# Reading a nanobody interface: variants against a DUF3168 protein

The target was a DUF3168 domain-containing protein from Streptosporangiaceae, possibly just one domain of it. The site lay across several strands and their neighboring loops, mixing acidic, polar and hydrophobic side chains with arginines.

Target sequence: MTPLPSRPLVDALLASWRAAVPDTLKIHDAQASPDAEPPYAVAYFDTGMKSGFHRDLTNDGPNELRYQITSVGATRDQAAWVADKMAAAVLGTVATVSGRRVWPAIEEGSQPVRREDDGTALFFATAQYLTRSDPT

Starting nanobody: QVKLQESGGGLVQPGGSLRLSCASSVPISYFNKMGWYRQAPGKQRELVAGIFSKGDTLYADSVKGRFTISRDDAKNTVFLQMNSLTTEDTAVYYCNADWGRGGAFYDYWGQGTQVTVSS

Structure prediction before any mutation:
Amino acid sequence: MTPLPSRPLVDALLASWRAAVPDTLKIHDAQASPDAEPPYAVAYFDTGMKSGFHRDLTNDGPNELRYQITSVGATRDQAAWVADKMAAAVLGTVATVSGRRVWPAIEEGSQPVRREDDGTALFFATAQYLTRSDPT
Amino acid sequence: QVKLQESGGGLVQPGGSLRLSCASSVPISYFNKMGWYRQAPGKQRELVAGIFSKGDTLYADSVKGRFTISRDDAKNTVFLQMNSLTTEDTAVYYCNADWGRGGAFYDYWGQGTQVTVSS
């Protein structure tokens, strides 16, 4: 059985999370525009990303999708609010994809709110997740 | 400003041991992961060992069983215990921390510490 394509699962996850968070919380796939204003989240779906030790030393199994959610706010409290909404959406919903069984997400790590180190006044938190799926 | 400072490198005979330290100017709980890379002259930089925020560890095959990565959150420090050293371990060792924002902008690197294994 060939590995399942990632794009349908990615699209379904984004749709599920967007439906589960307030409309004012925008969720970006891989890149927020230069003009994006907090609050927002960015999802980094790690098919092919090079920065993770886990992928540098091991292969993910077929039909395992790892990703990071970066939650961004103009204040520490706003970033914490985004992180709470995103954790609830990721862990509290299960995407529907035709022809697949999708398992509930697993949190693999999280880091607390901290200030950007690049001179901007933004705050952010990060969390890492795994979503498994199988053909039905 | 996040800063990483390595220490503990030096000259050692084959079969010897060294312990590298990487001190962080911020709590190491802020990083998704920290680790050690090395680069020998004329070679590409390679991952040696990594430790995740939840404590899981990974090792390159060439160092498994000889090297141990560990963390001390109270001291904001990550360690690499290197045992049974061979001349193939000679390199500059770099501490790395992943701030976790996404993309390379927020990977932090120390300046490196030289490890030389020679008779």

Numbering runs sequentially along each chain and follows no antibody scheme. All structures and binding outcomes were computed, and none was tested by experiment. Each trial mutated the working design, meaning the best nanobody so far, and was compared with it.

## Trial 1: Y108W

Tyr108, in the binder's CDR3, hydrogen-bonded to target Asp117. With tryptophan there, the nanobody was predicted to bind more weakly, and the mutation was dropped. No reliable pose emerged, but losing the hydroxyl that reached the carboxylate was a plausible cause.

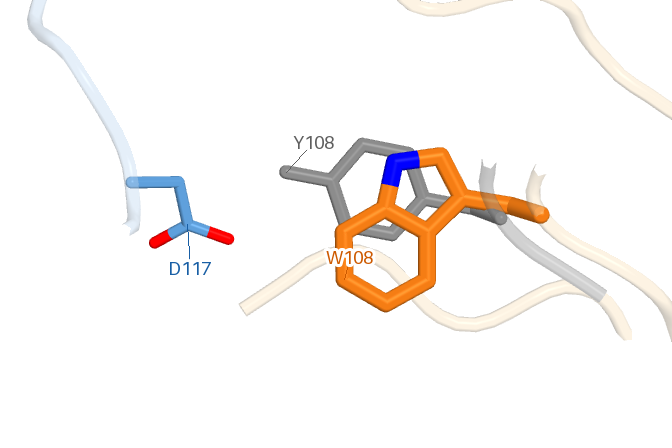
Y108W near target Asp117, with the old side chain in gray, the new one in orange and target residues in blue. Dashes in these pictures mark polar contacts in a single prediction; the description keeps to bonds found in a majority of the models.

## Trial 2: Y30K+W99R

Binder Tyr30 lay against target Pro112 and Arg114, and binder Trp99 against Arg114 and Phe124; both also made backbone hydrogen bonds to Arg114. Replacing them with basic residues had a strongly negative predicted effect, and the starting design stayed. The variant could not be placed with confidence. Exchanging flat rings for positive charges beside an arginine probably cost packing and added repulsion.

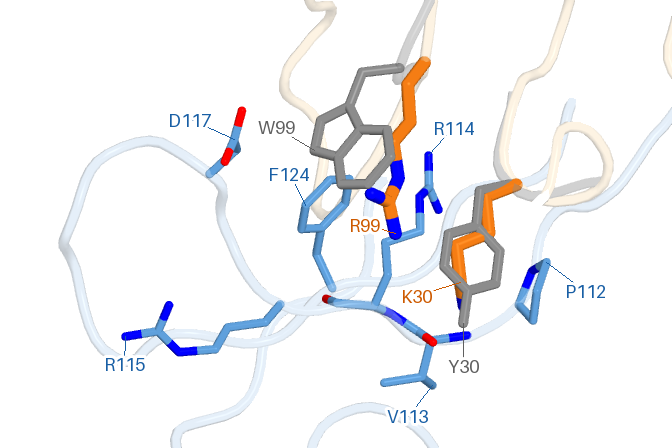
Y30K+W99R laid onto the earlier pose, with target residues including Pro112, Arg114 and Phe124.

## Trial 3: S29F+N32D+K54Y

In CDR1, Ser29 grazed target Gln111 and Pro112, while Asn32 rested on Gln128. In CDR2, Lys54 formed a salt bridge with target Glu107 and lay along Glu108 and Gly109. The triple mutant was a far poorer predicted binder and was set aside. Its pose was uncertain. Removing a positive charge and adding a negative one may have suited this acidic region badly, though the bulk added at 29 could also have mattered.

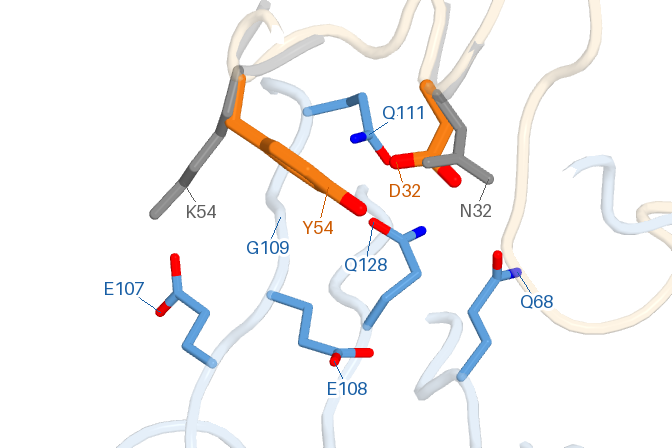
N32D and K54Y overlaid on the earlier pose, near target Gln68, Glu107, Glu108 and Gln128.

## Trial 4: G35R+Y106F

Binder Gly35 only brushed target Phe53, whereas binder Tyr106 hydrogen-bonded to Glu116 and Asp118. Together the mutations were predicted to destabilize the complex greatly, so neither was kept. No dependable structure resulted. Phenylalanine lacks the hydroxyl that suits those acids, and arginine may not have fitted in a glycine's space.

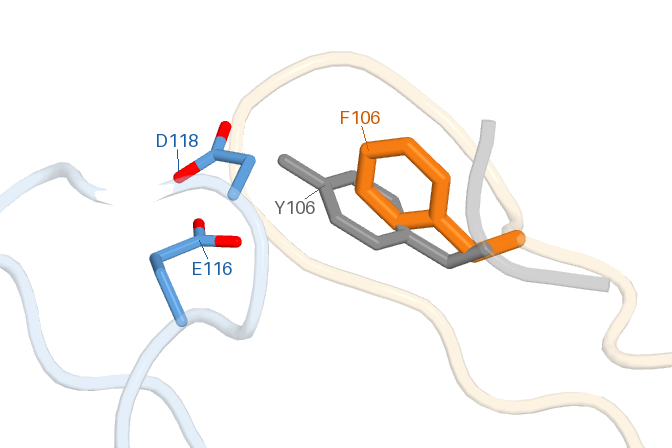
Y106F superimposed on the earlier pose, beside target Glu116 and Asp118.

## Trial 5: D56S+G103R

Neither Asp56 in CDR2 nor Gly103 in CDR3 had a lasting contact with the target. The double mutant was predicted to bind more tightly and became the working design.

Ser56 now sat against target Glu108 and hydrogen-bonded to it, while Arg103 just reached target His54. As the pose shifted, binder Phe52 gained packing with Glu108 and Gln128, and binder Asn32 traded its packing against Gln128 for a hydrogen bond to Thr126. Binder Val2 lost its bond to Asp117. Removing a negative charge probably let CDR2 approach Glu108, although this trial alone could not separate the mutations.

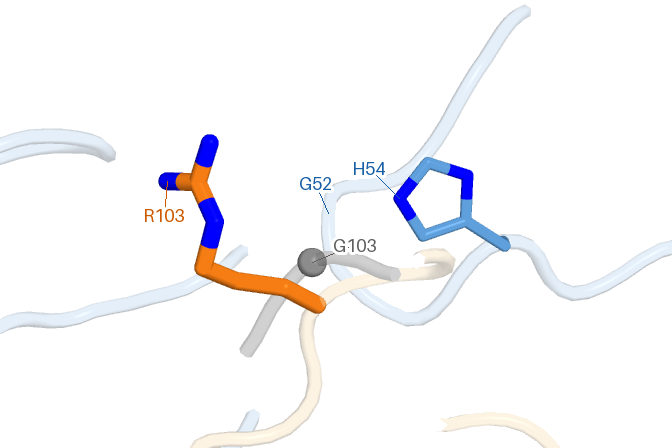
G103R with target Gly52 and His54.

## Trial 6: Y30R+S56K

Binder Tyr30 still covered target Pro112 and Arg114, and the new Ser56 engaged target Glu108. Making both positions basic gave a much poorer predicted binder, which was discarded. There was no trustworthy pose to inspect. Lysine near a glutamate looks attractive, but its length, or repulsion between the new Arg30 and target Arg114, may have outweighed any gain.

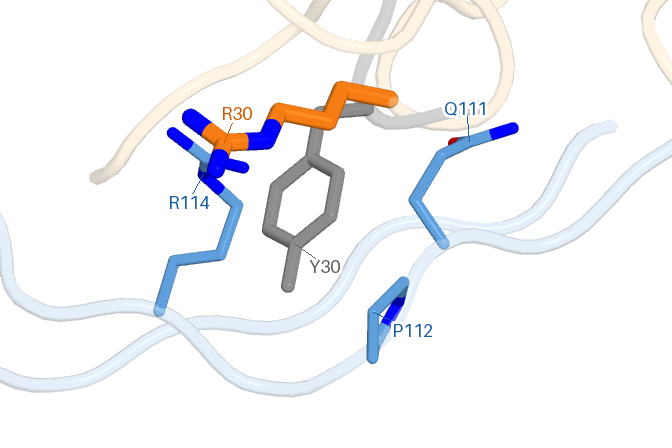
Y30R with target Gln111, Pro112 and Arg114.

## Trial 7: Y30F+F31L

These CDR1 mutations removed the hydroxyl from Tyr30, which leaned on target Pro112 and Arg114, and the ring from Phe31, which skimmed target Gln111. The predicted effect was negative, and the working design stood.

Phe30 held Pro112 but lost Arg114, and Leu31 remained marginal. In the altered pose, binder Arg101 lost hydrogen bonds to target Tyr40, Gln68 and Thr70, though it gained a salt bridge with Asp117. Even modest CDR1 changes apparently affected how CDR3 was seated.

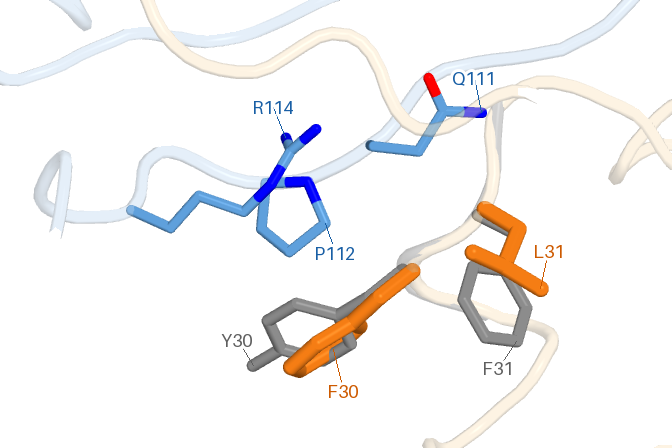
Y30F+F31L beside target Gln111, Pro112 and Arg114.

## Trial 8: F52E+K54D

Binder Phe52 nestled against target Arg66, Glu108 and Gln128. Binder Lys54 paired with Glu107 and shared a backbone hydrogen bond with Glu108. With acids at both positions, the nanobody was predicted to bind far more weakly, and the pair was rejected. Although no pose was convincing, carboxylates facing the target's glutamates would be expected to repel them.

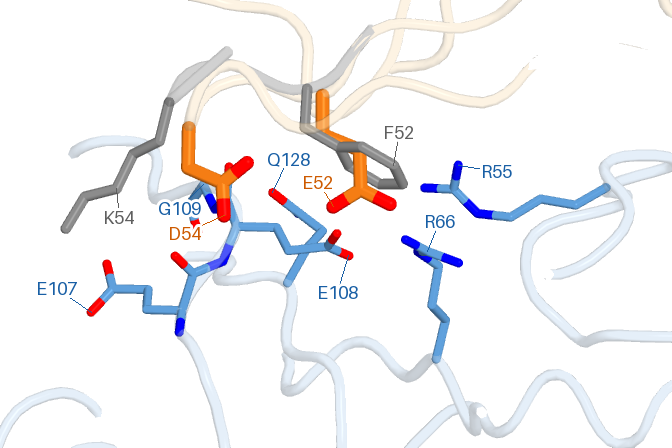
F52E+K54D laid onto the earlier pose, near target Arg66, Glu107, Glu108 and Gln128.

## Trial 9: R103G

Binder Arg103, in only glancing contact with target His54, was returned to glycine. This was predicted to stabilize the complex and was carried forward. Gly103 merely grazed target Ser51, so the contacts did not explain the gain. The working design now differed from the start by D56S alone, which showed that this mutation was favorable by itself.

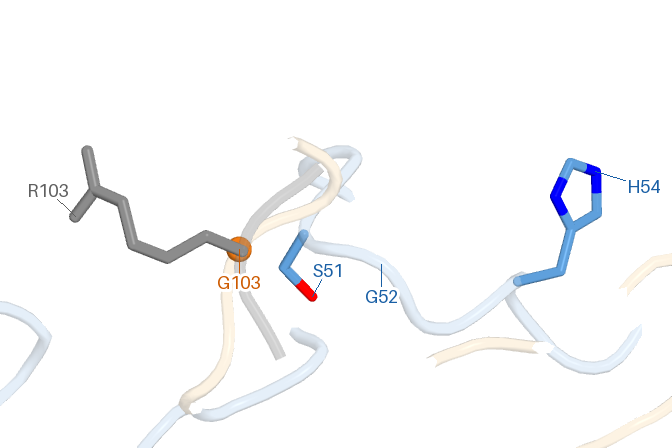
R103G with target Ser51, Gly52 and His54.

## Trial 10: S56N+D98Q+G100W

On the binder, Ser56 rested against target Glu108, Asp98 had no regular target partner, and Gly100 lightly touched target Gln68, Arg114, Phe124 and Thr126. The combined predicted effect was strongly negative, and nothing was retained. The binder's placement was unresolved. A tryptophan so close to the target's strands may have been too large, but the other mutations could not be cleared.

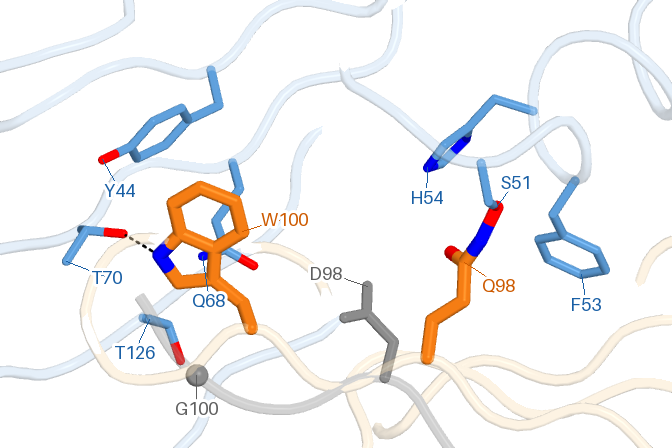
D98Q and G100W among target residues including Tyr44, Phe53, Gln68 and Thr126.

## Trial 11: F52P

Proline replaced binder Phe52, the ring lying against target Arg66, Glu108 and Gln128. The result was a far poorer predicted binder, so phenylalanine stayed. No reliable pose was found. Proline offers much less surface and restricts the backbone, and either property could have unseated CDR2.

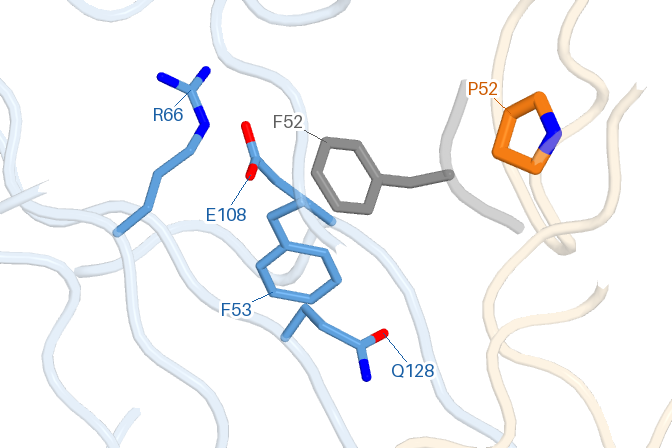
F52P with target Phe53, Arg66, Glu108 and Gln128.

## Trial 12: K33N+F52E+K54D

The acidic pair returned, replacing binder Phe52 and Lys54 around target Glu108, along with a mutation of binder Lys33, which had no persistent target contact. The set was predicted to destabilize the complex severely and was not adopted.

In a shifted pose, Glu52 hydrogen-bonded to target Ser51, Asn33 brushed that same stretch, and Asp54 scarcely reached Glu108. The new hydrogen bonds apparently could not make up for the lost aromatic packing and salt bridge.

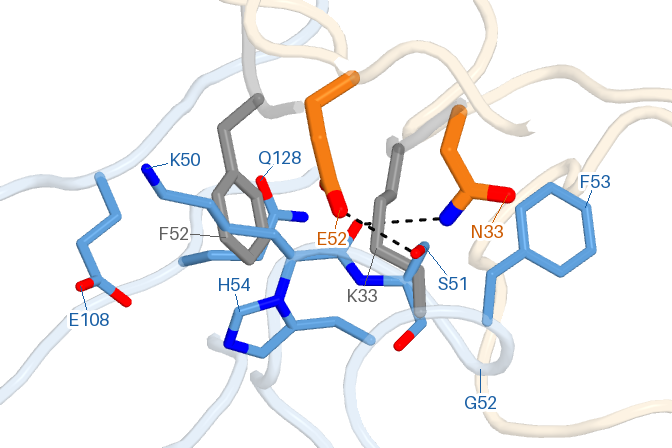
K33N and F52E near target Ser51, Gly52, Phe53 and Glu108.

## Trial 13: S56P

Binder Ser56, which sat against target Glu108, became proline. The variant was predicted to bind much more weakly and was dropped. Pro56 made no stable contact, and the binder moved: its Asn32 lost hydrogen bonds to target Gln68 and Thr126, and its Phe52 left Arg66. The rigid ring may have prevented the close approach that serine allowed.

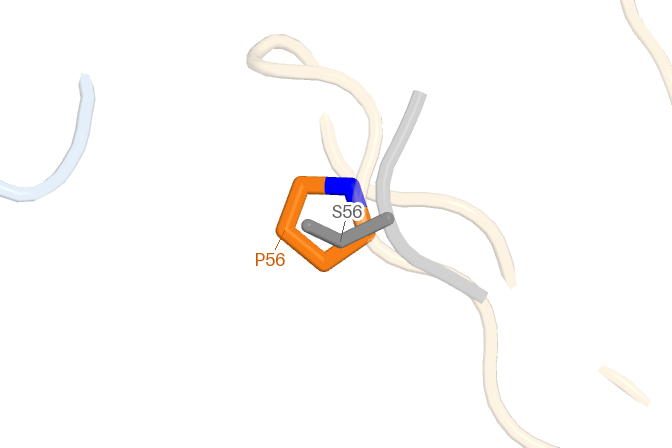
S56P, with the old binder laid onto the new pose and no target residue near enough to draw.

## Trial 14: S56Y

The same serine beside target Glu108 was changed to tyrosine. The predicted effect was large and negative, leaving the working design unchanged. Tyr56 found no steady partner, and binder Asn32 and Phe52 lost the same contacts as with proline. Since aspartate, proline and tyrosine all fared worse than serine, this position seemed to need a small, uncharged residue with an unconstrained backbone.

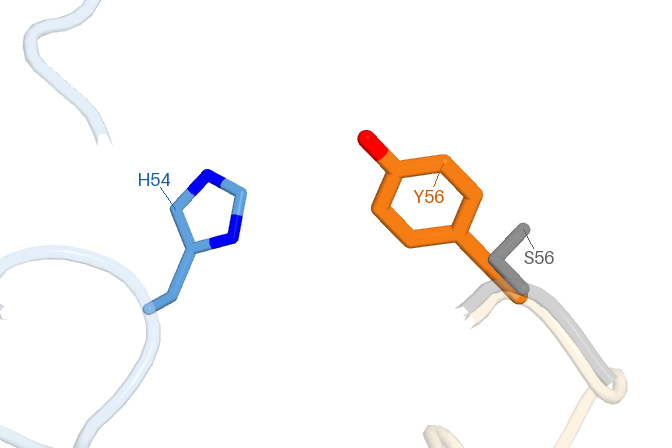
S56Y near target His54, with the old binder laid onto the new pose.

## Trial 15: F52L

Leucine took the place of binder Phe52 against target Arg66, Glu108 and Gln128. This made a much poorer predicted binder, and it was not kept. Leu52 settled on target Leu57 instead, while binder Asn32 and Ser53 lost hydrogen bonds. Hydrophobicity alone seemed insufficient; a broad, flat ring probably fitted those long polar side chains better.

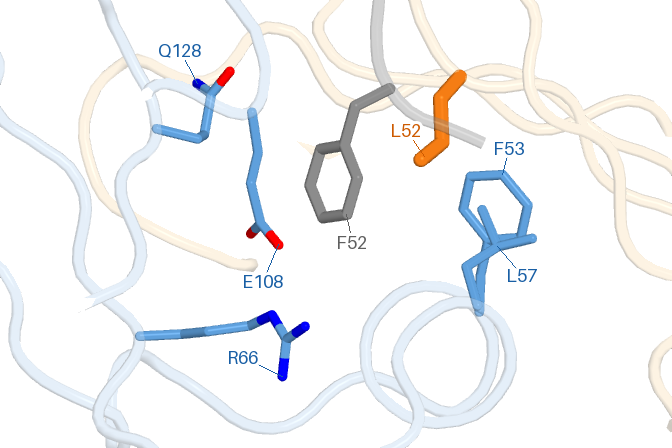
F52L with target Phe53, Leu57, Arg66, Glu108 and Gln128.

## Trial 16: F52W+W99Y+G100T

Binder Phe52 lay on target Arg66, Glu108 and Gln128. In CDR3, Trp99 by now only skimmed target Arg114 and Phe124, and Gly100 grazed those residues as well as Gln68 and Thr126. The triple mutant was a better predicted binder and became the working design.

Trp52 kept the same partners with a larger ring, and Tyr99 stayed peripheral. Thr100 hydrogen-bonded to target Gln68 and fitted against Phe124 and Thr126, as suits a side chain with both a hydroxyl and a methyl group. The pose shifted, and binder Arg101 exchanged its bonds to target Tyr40, Gln68 and Thr70 for a salt bridge with Asp117. Binder Gly102 and Gly103 gained backbone hydrogen bonds to target Glu116 and Tyr44, respectively. Better filling at 52 and 100 was a plausible explanation, but no single mutation could be credited.

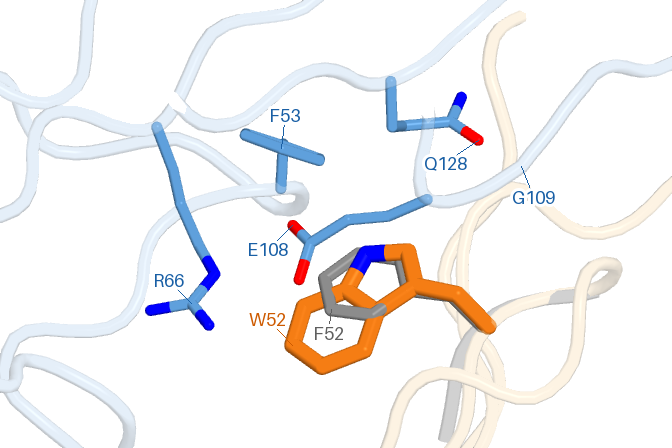
F52W among target Phe53, Arg66, Glu108, Gly109 and Gln128.

## Trial 17: N32L+K33Y+K54R

Binder Asn32 hydrogen-bonded to target Gln68, Thr126 and Gln128, binder Lys33 brushed Phe53 and Thr58, and binder Lys54 held Glu107 through Gly109. Mutating all three was predicted to destabilize the complex greatly, so the working design remained.

Leu32 touched target Phe53 and Gln128 without the hydrogen bonds, and Tyr33 met target Arg55. Arg54 preserved the salt bridge but lost the backbone bond to Glu108, while binder Trp52 slipped off Arg66 and Glu108. Losing the asparagine's polar network probably contributed, though it was not tested alone.

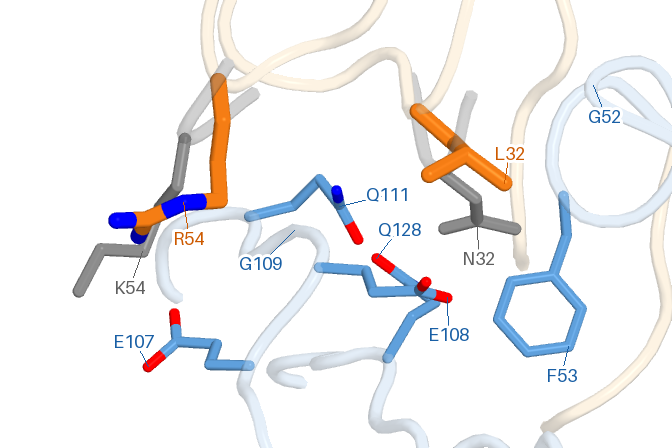
N32L and K54R with target residues including Phe53, Glu107, Glu108 and Gln128.

## The resulting design

The best design overall came from trial 16. It carried F52W+D56S+W99Y+G100T relative to the start and was predicted to bind far more tightly, with a confidently modelled interface.

Final sequence: QVKLQESGGGLVQPGGSLRLSCASSVPISYFNKMGWYRQAPGKQRELVAGIWSKGSTLYADSVKGRFTISRDDAKNTVFLQMNSLTTEDTAVYYCNADYTRGGAFYDYWGQGTQVTVSS

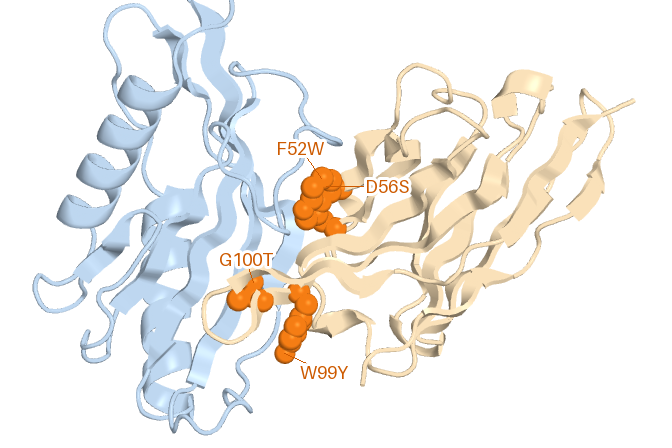
The whole final complex, with the target in pale blue, the binder in pale orange and side chains that differ from the start as orange spheres.

## What this target wants from a binder

The clearest preferences lay in CDR2. The predictions favored a broad aromatic ring at binder position 52, against target Arg66, Glu108 and Gln128, and a small, neutral serine at 56 beside Glu108. Single mutations supported both choices, as they did tyrosine over tryptophan at binder position 108 and glycine over arginine at 103.

Other preferences rested on combined mutations and were less certain. The favored binder had Lys54 paired with target Glu107, Tyr30 over target Pro112 and Arg114, and Asn32 bonded to target Gln68, Thr126 and Gln128. Its CDR3 placed a compact Thr100 against target Gln68, Phe124 and Thr126. Binder Arg101, Phe105 and the framework residues Tyr37 and Leu47 also made contacts but were never varied.

The predictions argued against acids in CDR2 near the target's glutamates, nonaromatic residues at 52, and bulk or proline at 56. They also disfavored combinations that put a positive charge at 30, tryptophan at 100, or aspartate or leucine at 32.